# Substitutions in a nanobody against a CoA-binding domain-containing protein

The target is a CoA-binding domain-containing protein: MQNPTQDTMRELLENAKSIAVVGLSDKEDRTSFQIAKAMQQEGYKIIPVNPTVDEVLGEKSYNTLAEVEESIDIINVFRRPEHLVEVAEDALNTNCKVFWAQQGIVNEEADELLKENEFTVIMDSCIKVVHAVTVGK

The starting nanobody, numbered sequentially along its chain, is: EVQLVESGGGLVQAGGSLRLSCAASGFTVRLNLVGWYRQAPGKQRVVVASILGSRPPDYPDSVKGRFTISRDNAKNTVYLQMNSLKPEDTAVYYCAKVLRLPNGEKTHWGQGTQVTVSS

Backbone model:
């Protein structure tokens, strides 16, 4: 699998207003929390998706992507690679077409499924870092 | 080119069973949202079953427990097993590939197969 160009990722971030964060922890020392908080500080609406928590960063947490009634512009994923196909299948039941797995997270089967369904797929990439070097410049 | 070809419709007595087949080409049924829809005379086309990946199939209450969607990935074919058929199940049944988009849905339809349930 191959990520989009930096220009493409910049455009996705410039046009997005909401980010659903799958696997967002409520523990402040976790990478998912720190990255989601940073993106919230940049003005994005954070939509937590984690069945083990009720609220994160002042936002209601949903059990699944399918339960999200709000518009989702980017699905950002903090789940181990072996769980990524399940998350990708959930993503297909939304109107969102941007799937962004965090640095260190890659799954070729999920990539195949998502691209067959016209998703723009980003994996092994930190959304905060890409935002800083594109939109933040 | 995306194509879906339904077969297996016909006339059946109430309480009977039918199995519909949908042979797909131009896409992989395993990797797509595929559903069965039906349209009764004078009514809108409505979903009666859908299947995606490893998720449990989805059914409306009107057919839940009586209809079963399945697929054979090797044959790139989707099936609808219809049991305990009632006259109100009489309709043209369509197989469809559904792609959800930010501003709606894009659906590819088959030609349909007639199911008629007599009392």
């Amino acid at each position: 699998m191959q990520n989009p160009t930096q220009d493409t990722m910049r455009e996705l971030l410039e046009n997005a207003k909401s980010i659903a964060v799958v696997g967002l922890s409520d523990k402040e020392d976790r990478t998912s929390f720190q990255i989601a908080k940073a993106m919230q500080q940049e003005g994005y609406k954070i939509i937590p998706v984690n069945p083990t928590v009720d609220e994160v960063l002042g936002e209601k947490s949903y059990n699944t992507l399918a339960e999200v009634e709000e518009s989702i512009d980017i699905i950002n994923v903090f789940r181990r690679p072996e769980h990524l196909v399940e998350v990708a299948e959930d993503a297909l039941n939304t109107n969102c077409k941007v799937f962004w797995a965090q640095q260190g997270i890659v799954n070729e089967e999920a990539d195949e499924l998502l691209k067959e369904n016209e998703f723009t797929v980003i994996m092994d990439s930190c959304i905060k870092v890409v935002h800083a070097v594109t939109v933040g410049k | 080119e995306v194509q879906l070809v339904e077969s297996g419709g016909g006339l059946v007595q109430a309480g009977g069973s039918l199995r519909l087949s949908c042979a797909a080409s131009g896409f992989t049924v395993r990797l797509n949202l595929v559903g069965w829809y039906r349209q009764a005379p004078g009514k809108q086309r409505v979903v009666v079953a859908s299947i995606l990946g490893s998720r449990p199939p989805d059914y409306p209450d009107s057919v839940k427990g009586r209809f079963t969607i399945s697929r054979d990935n090797a044959k790139n074919t989707v099936y609808l097993q219809m049991n305990s058929l009632k006259p109100e199940d009489t309709a043209v049944y369509y197989c469809a590939k559904v792609l959800r988009l930010p501003n709606g849905e894009k659906t590819h339809w088959g030609q349909g197969t007639q199911v008629t349930v007599s009392s």

All structures and binding effects here are computed rather than measured.

## Round 1

The binder's S54, in CDR2, hydrogen-bonds to target E89 through both backbone and side chain. Does S54P reduce predicted affinity?

Yes, it reduces it, and the starting design remains the reference. The variant cannot be placed reliably on the target. Proline has neither a backbone NH nor a hydroxyl, so it probably gives up both bonds.

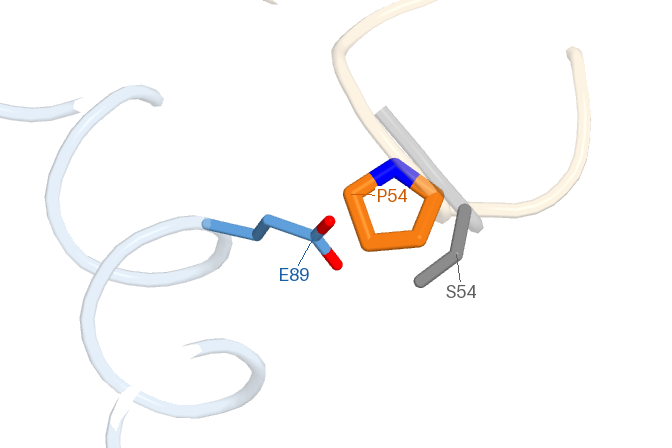
S54P is overlaid on the reference pose, with the old side chain gray, the new one orange and target E89 blue. The close-ups each come from a single predicted structure, whose polar contacts are dashed; the text counts only contacts that most of the models share.

## Round 2

In the binder's CDR3, L101 makes a backbone hydrogen bond to target N95, which G104 only grazes. Is the effect of L101W with G104L on predicted affinity positive, negative or null?

Negative, so neither is kept. No dependable binding geometry emerges. The added bulk may crowd the loop, or the loop may need glycine's flexibility.

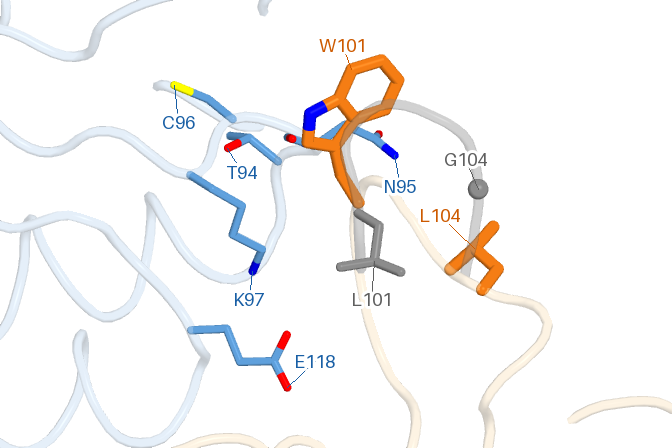
L101W and G104L are overlaid on the reference pose near target N95, K97 and E118.

## Round 3

The binder's L99, in CDR3, rests against target N117 and E118, while G104 skims target N95. True or false: the L99S, G104N variant is predicted to outperform the reference.

False, it is expected to underperform and is dropped. Its contacts are uncertain. Serine may be too small to replace leucine's packing, though losing the glycine could also matter.

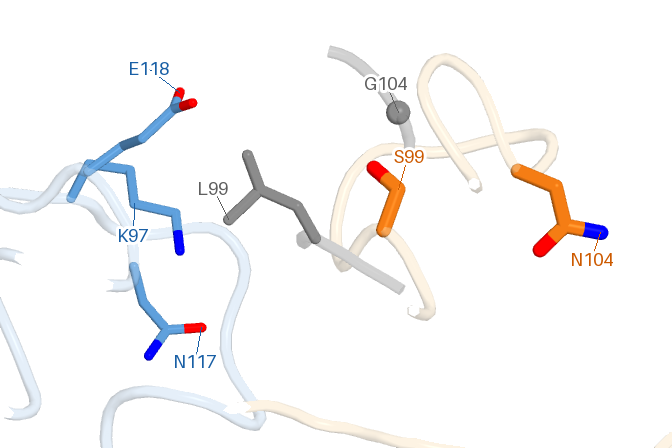
L99S and G104N are superimposed on the reference pose beside target K97, N117 and E118.

## Round 4

In CDR3, binder R100 lies against target N93 and makes a backbone hydrogen bond to target K97, which binder P102 also contacts. Does R100Y with P102Q reduce modelled affinity?

Yes, it reduces it, and the reference stands. The predicted arrangement is unreliable. Removing proline may loosen the loop, and a rigid tyrosine ring may fit poorly where arginine bends along the surface.

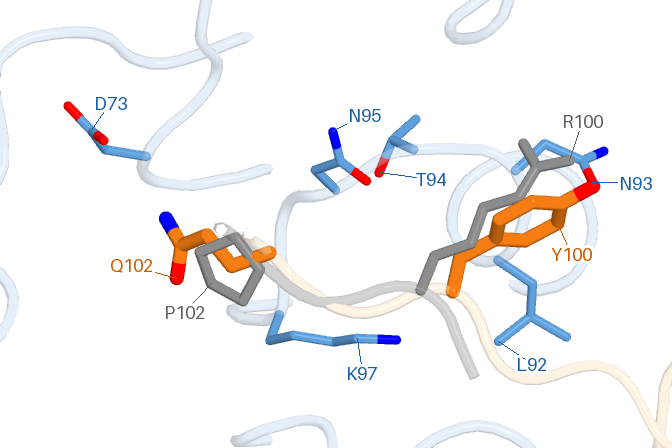
R100Y and P102Q appear with target residues including N93, T94 and K97.

## Round 5

The binder's F27, in CDR1, makes only glancing contact with target E116. Is the effect of F27K on computed affinity positive, negative or null?

Negative, so F27 stays. Lysine could in principle pair with the glutamate, but no trustworthy complex is predicted. The old contact hardly explains the loss; phenylalanine may instead support the shape of CDR1.

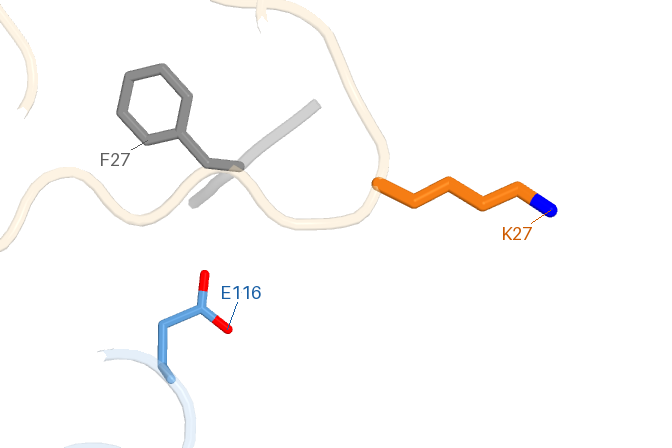
F27K is overlaid on the reference pose near target E116.

## Round 6

Binder N32, in CDR1, hydrogen-bonds to target E116, and binder S54 bonds to target E89. True or false: the N32S, S54T variant is predicted to bind better than the reference.

True, and it becomes the new reference. T54 keeps both bonds to E89. S32 only brushes target E116 and N117, but binder T28 gains a backbone hydrogen bond to E116. The smaller serine may let CDR1 settle differently, or branched threonine may steady CDR2; neither substitution is tested alone.

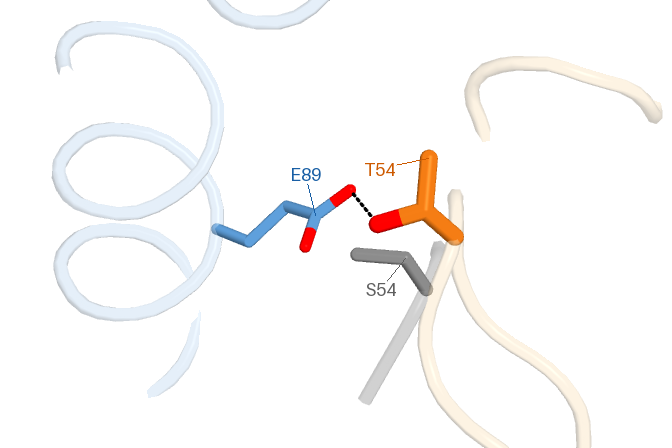
S54T is shown beside target E89.

## Round 7

Binder R100 and P102 still meet target K97, through a backbone hydrogen bond and packing respectively. Does R100E with P102W reduce predicted affinity?

Yes, it reduces it greatly, and both are discarded. The new contacts cannot be assigned with confidence. Despite K97, the site is mostly acidic and may repel glutamate, while tryptophan may disrupt a turn that proline supports.

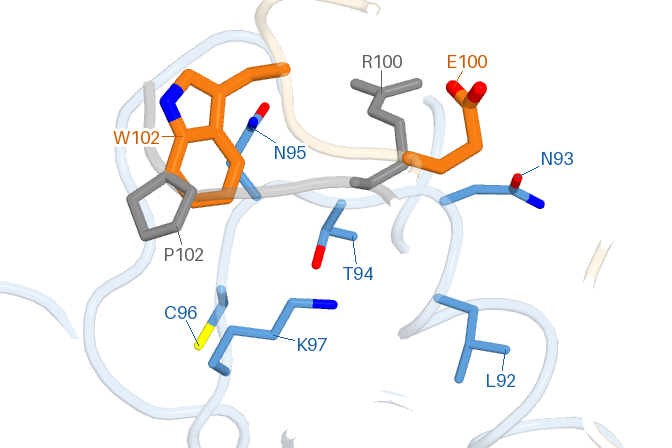
R100E and P102W are laid onto the reference pose near target L92 through K97.

## Round 8

Binder L52, in CDR2, sits against target L92, and binder L99 against target N117 and E118. Is the effect of L52R with L99I on modelled affinity positive, negative or null?

Strongly negative, so both leucines stay. The variant has no convincing placement. Arginine would put a charge into a hydrophobic contact, and isoleucine's branching near the backbone could disturb CDR3 packing. Either may contribute.

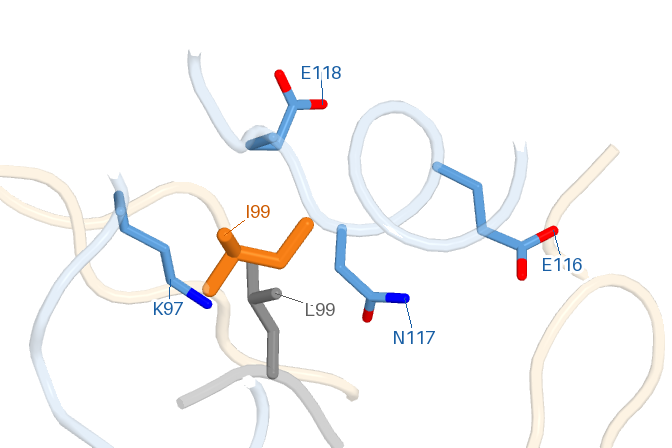
L99I is shown with target K97, E116, N117 and E118.

## Round 9

In CDR2, binder T54 hydrogen-bonds to target E89, while binder R55 lies along E89 and forms salt bridges with it and target D90. True or false: the T54R, R55H variant is expected to outperform the reference.

False, it is predicted to bind more weakly and is set aside. R54 keeps the backbone bond, packs against target V85 and E89, and forms a salt bridge with E89. H55 still contacts E89 and hydrogen-bonds to target D90 and N93, but makes no salt bridges. The new charge at 54 may not compensate for a shorter, mostly neutral histidine at 55.

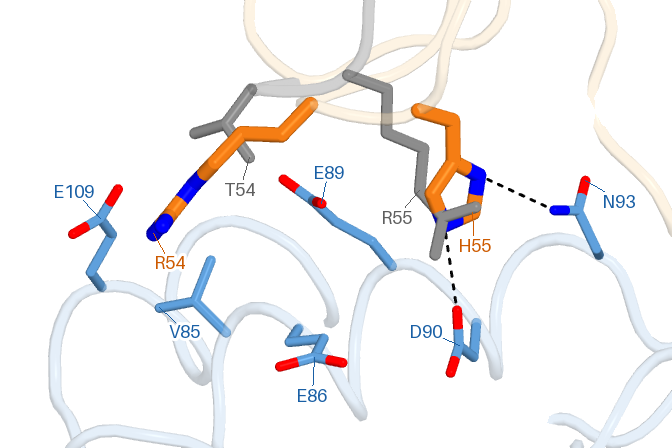
T54R and R55H appear with target residues including V85, E89, D90 and N93.

## Round 10

Binder T54 bonds to target E89, and binder L99 covers target N117 and E118. Does T54K with L99S reduce computed affinity?

Yes, sharply, and the reference is unchanged. No reliable structure shows whether lysine reaches E89. L99S also features in the loss in round 3, which suggests that leucine's packing matters, although it never changes alone.

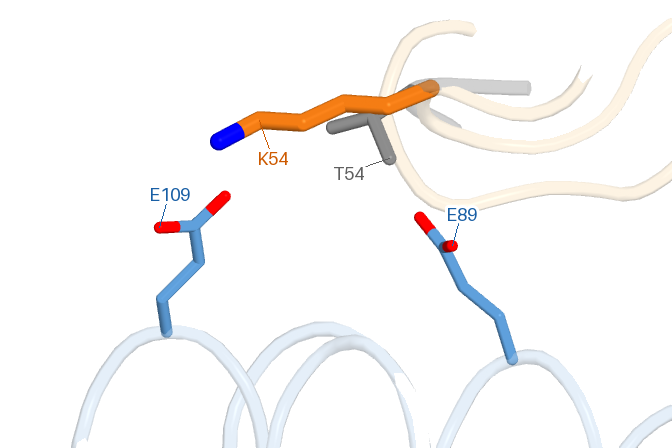
T54K is shown with target E89 and E109.

## Round 11

Binder R55 pairs with target E89 and D90, whereas binder N103, in CDR3, has no consistent target contact. Is the effect of R55N with N103T on predicted affinity positive, negative or null?

Negative by a wide margin, so neither is carried forward. The binding geometry is uncertain. As in round 9, removing the positive charge at 55 is a plausible cause, though N103T could also alter its loop.

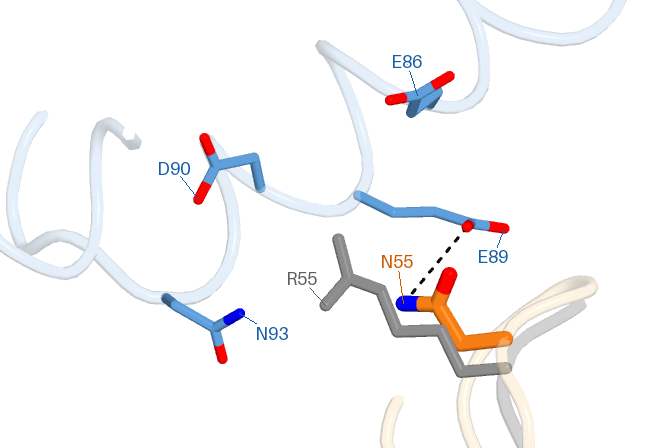
R55N is shown with target E86, E89, D90 and N93.

## Round 12

Binder T54 bonds to target E89, while the binder's own K97, at the base of CDR3, makes no lasting target contact. True or false: the T54R, K97S variant is predicted to outperform the reference.

False, it is expected to bind far more weakly and is rejected. There are no dependable contacts to explain this. The binder's K97 may support CDR3, or position 54 may suit a compact side chain better than a long one.

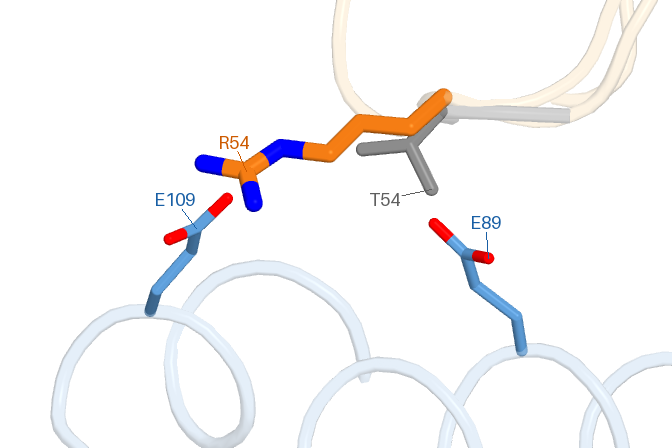
T54R is superimposed on the reference pose beside target E89 and E109.

## Round 13

Binder T28, in CDR1, makes a backbone hydrogen bond to target E116, and binder P102 leans on target K97. Does T28H with P102N reduce modelled affinity?

Yes, it reduces it, and the reference holds. H28 preserves the backbone bond, but N102 only grazes target N95 and K97, and binder L101 loses its backbone bond to N95. The visible losses lie in CDR3, suggesting that proline's shape matters, although a cost from histidine cannot be excluded.

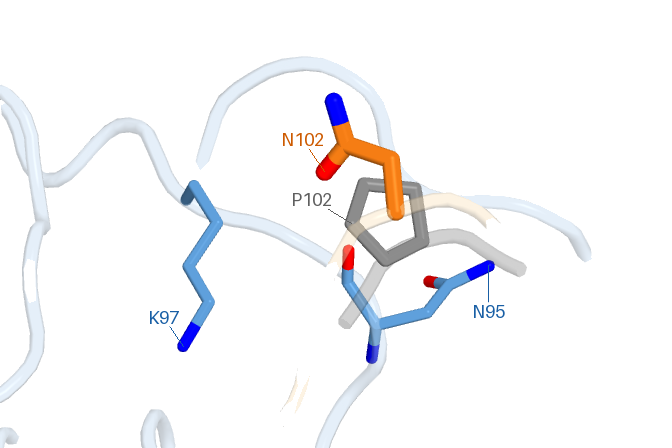
P102N is shown with target N95 and K97.

## Round 14

The binder's G53, in CDR2, scarcely reaches target E89. Is the effect of G53F on predicted affinity positive, negative or null?

Strongly positive, and this variant becomes the reference. F53 packs against target V85, E89, E109 and L113. Binder R55 and R100 gain hydrogen bonds to the backbones of target E86 and N93 respectively, while binder L101 loses its bond to target N95. The ring probably fills space that glycine leaves empty, burying valine, leucine and the nonpolar stems of the glutamates.

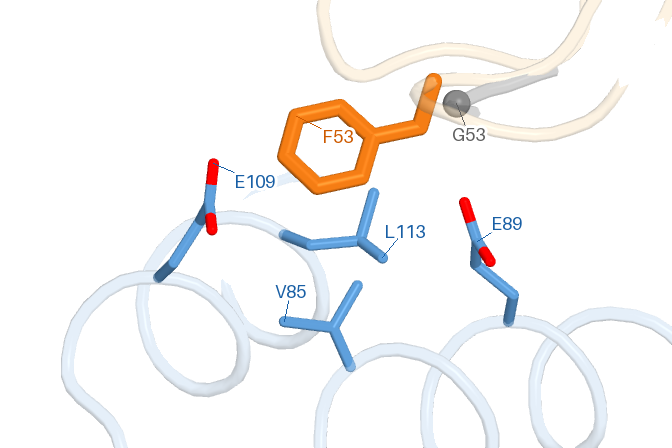
G53F is shown with target V85, E89, E109 and L113.

## Round 15

Binder L101 now only brushes target N95, K97 and E118. True or false: the L101F variant is expected to outperform the reference.

False, the two are predicted to roughly tie, so L101 stays. F101 packs against target K97 and E118, but binder P102 loses its packing against K97. Binder R100 trades its bond to the backbone of target N93 for one to that residue's side chain. The gains and losses seem to cancel.

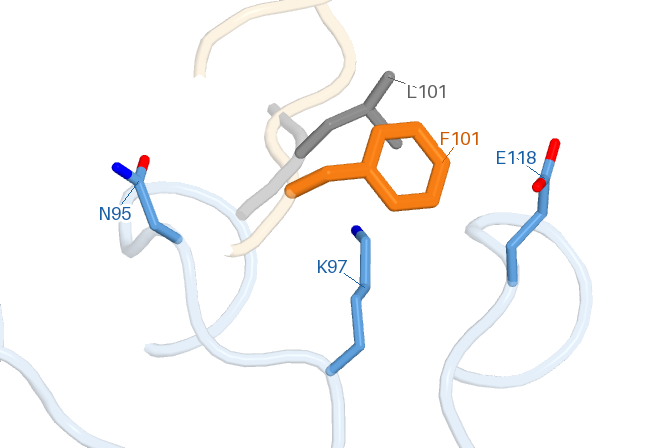
L101F is shown with target N95, K97 and E118.

## What the target wants from a binder

The best design overall carries N32S, S54T and G53F: EVQLVESGGGLVQAGGSLRLSCAASGFTVRLSLVGWYRQAPGKQRVVVASILFTRPPDYPDSVKGRFTISRDNAKNTVYLQMNSLKPEDTAVYYCAKVLRLPNGEKTHWGQGTQVTVSS

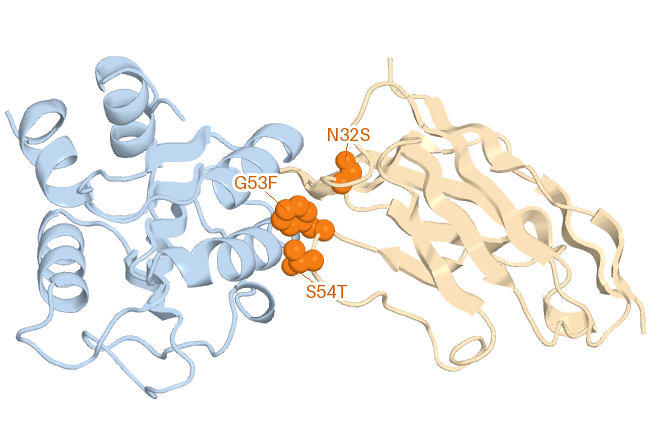
The final complex has the target in pale blue, the binder in pale orange and the side chains that differ from the start as orange spheres.

This design is predicted to bind far better than the starting nanobody, with moderate confidence in its modelled interface.

In CDR2, the predictions favor phenylalanine at binder position 53, spanning the target helices that carry V85 and L113. This is the only gain traced to a single substitution. Around it they favor hydrophobic L52 against target L92, a small hydroxyl side chain at 54 for target E89, and positively charged R55 for target E89 and D90.

In CDR1, the favored design keeps aromatic F27 and has a small serine at 32. Its T28 backbone bonds to target E116, its R30 pairs with target E112, and its L31 lies against target E112, L113 and E116, though positions 30 and 31 are untested. In CDR3, the predictions favor L99 against target N117 and E118, R100 along target N93 and T94, and P102 against target K97. Binder position 101 accepts leucine or phenylalanine.

They disfavor proline at binder position 54 and lysine at 27. Paired substitutions also argue, less directly, against long basic residues at 54, losing the charge at 55, and replacing L52, L99, R100, P102 or G104. Although the site is acidic, no variant that introduces lysine or arginine improves predicted binding; the largest gain comes from covering a nonpolar patch while keeping the existing salt bridges.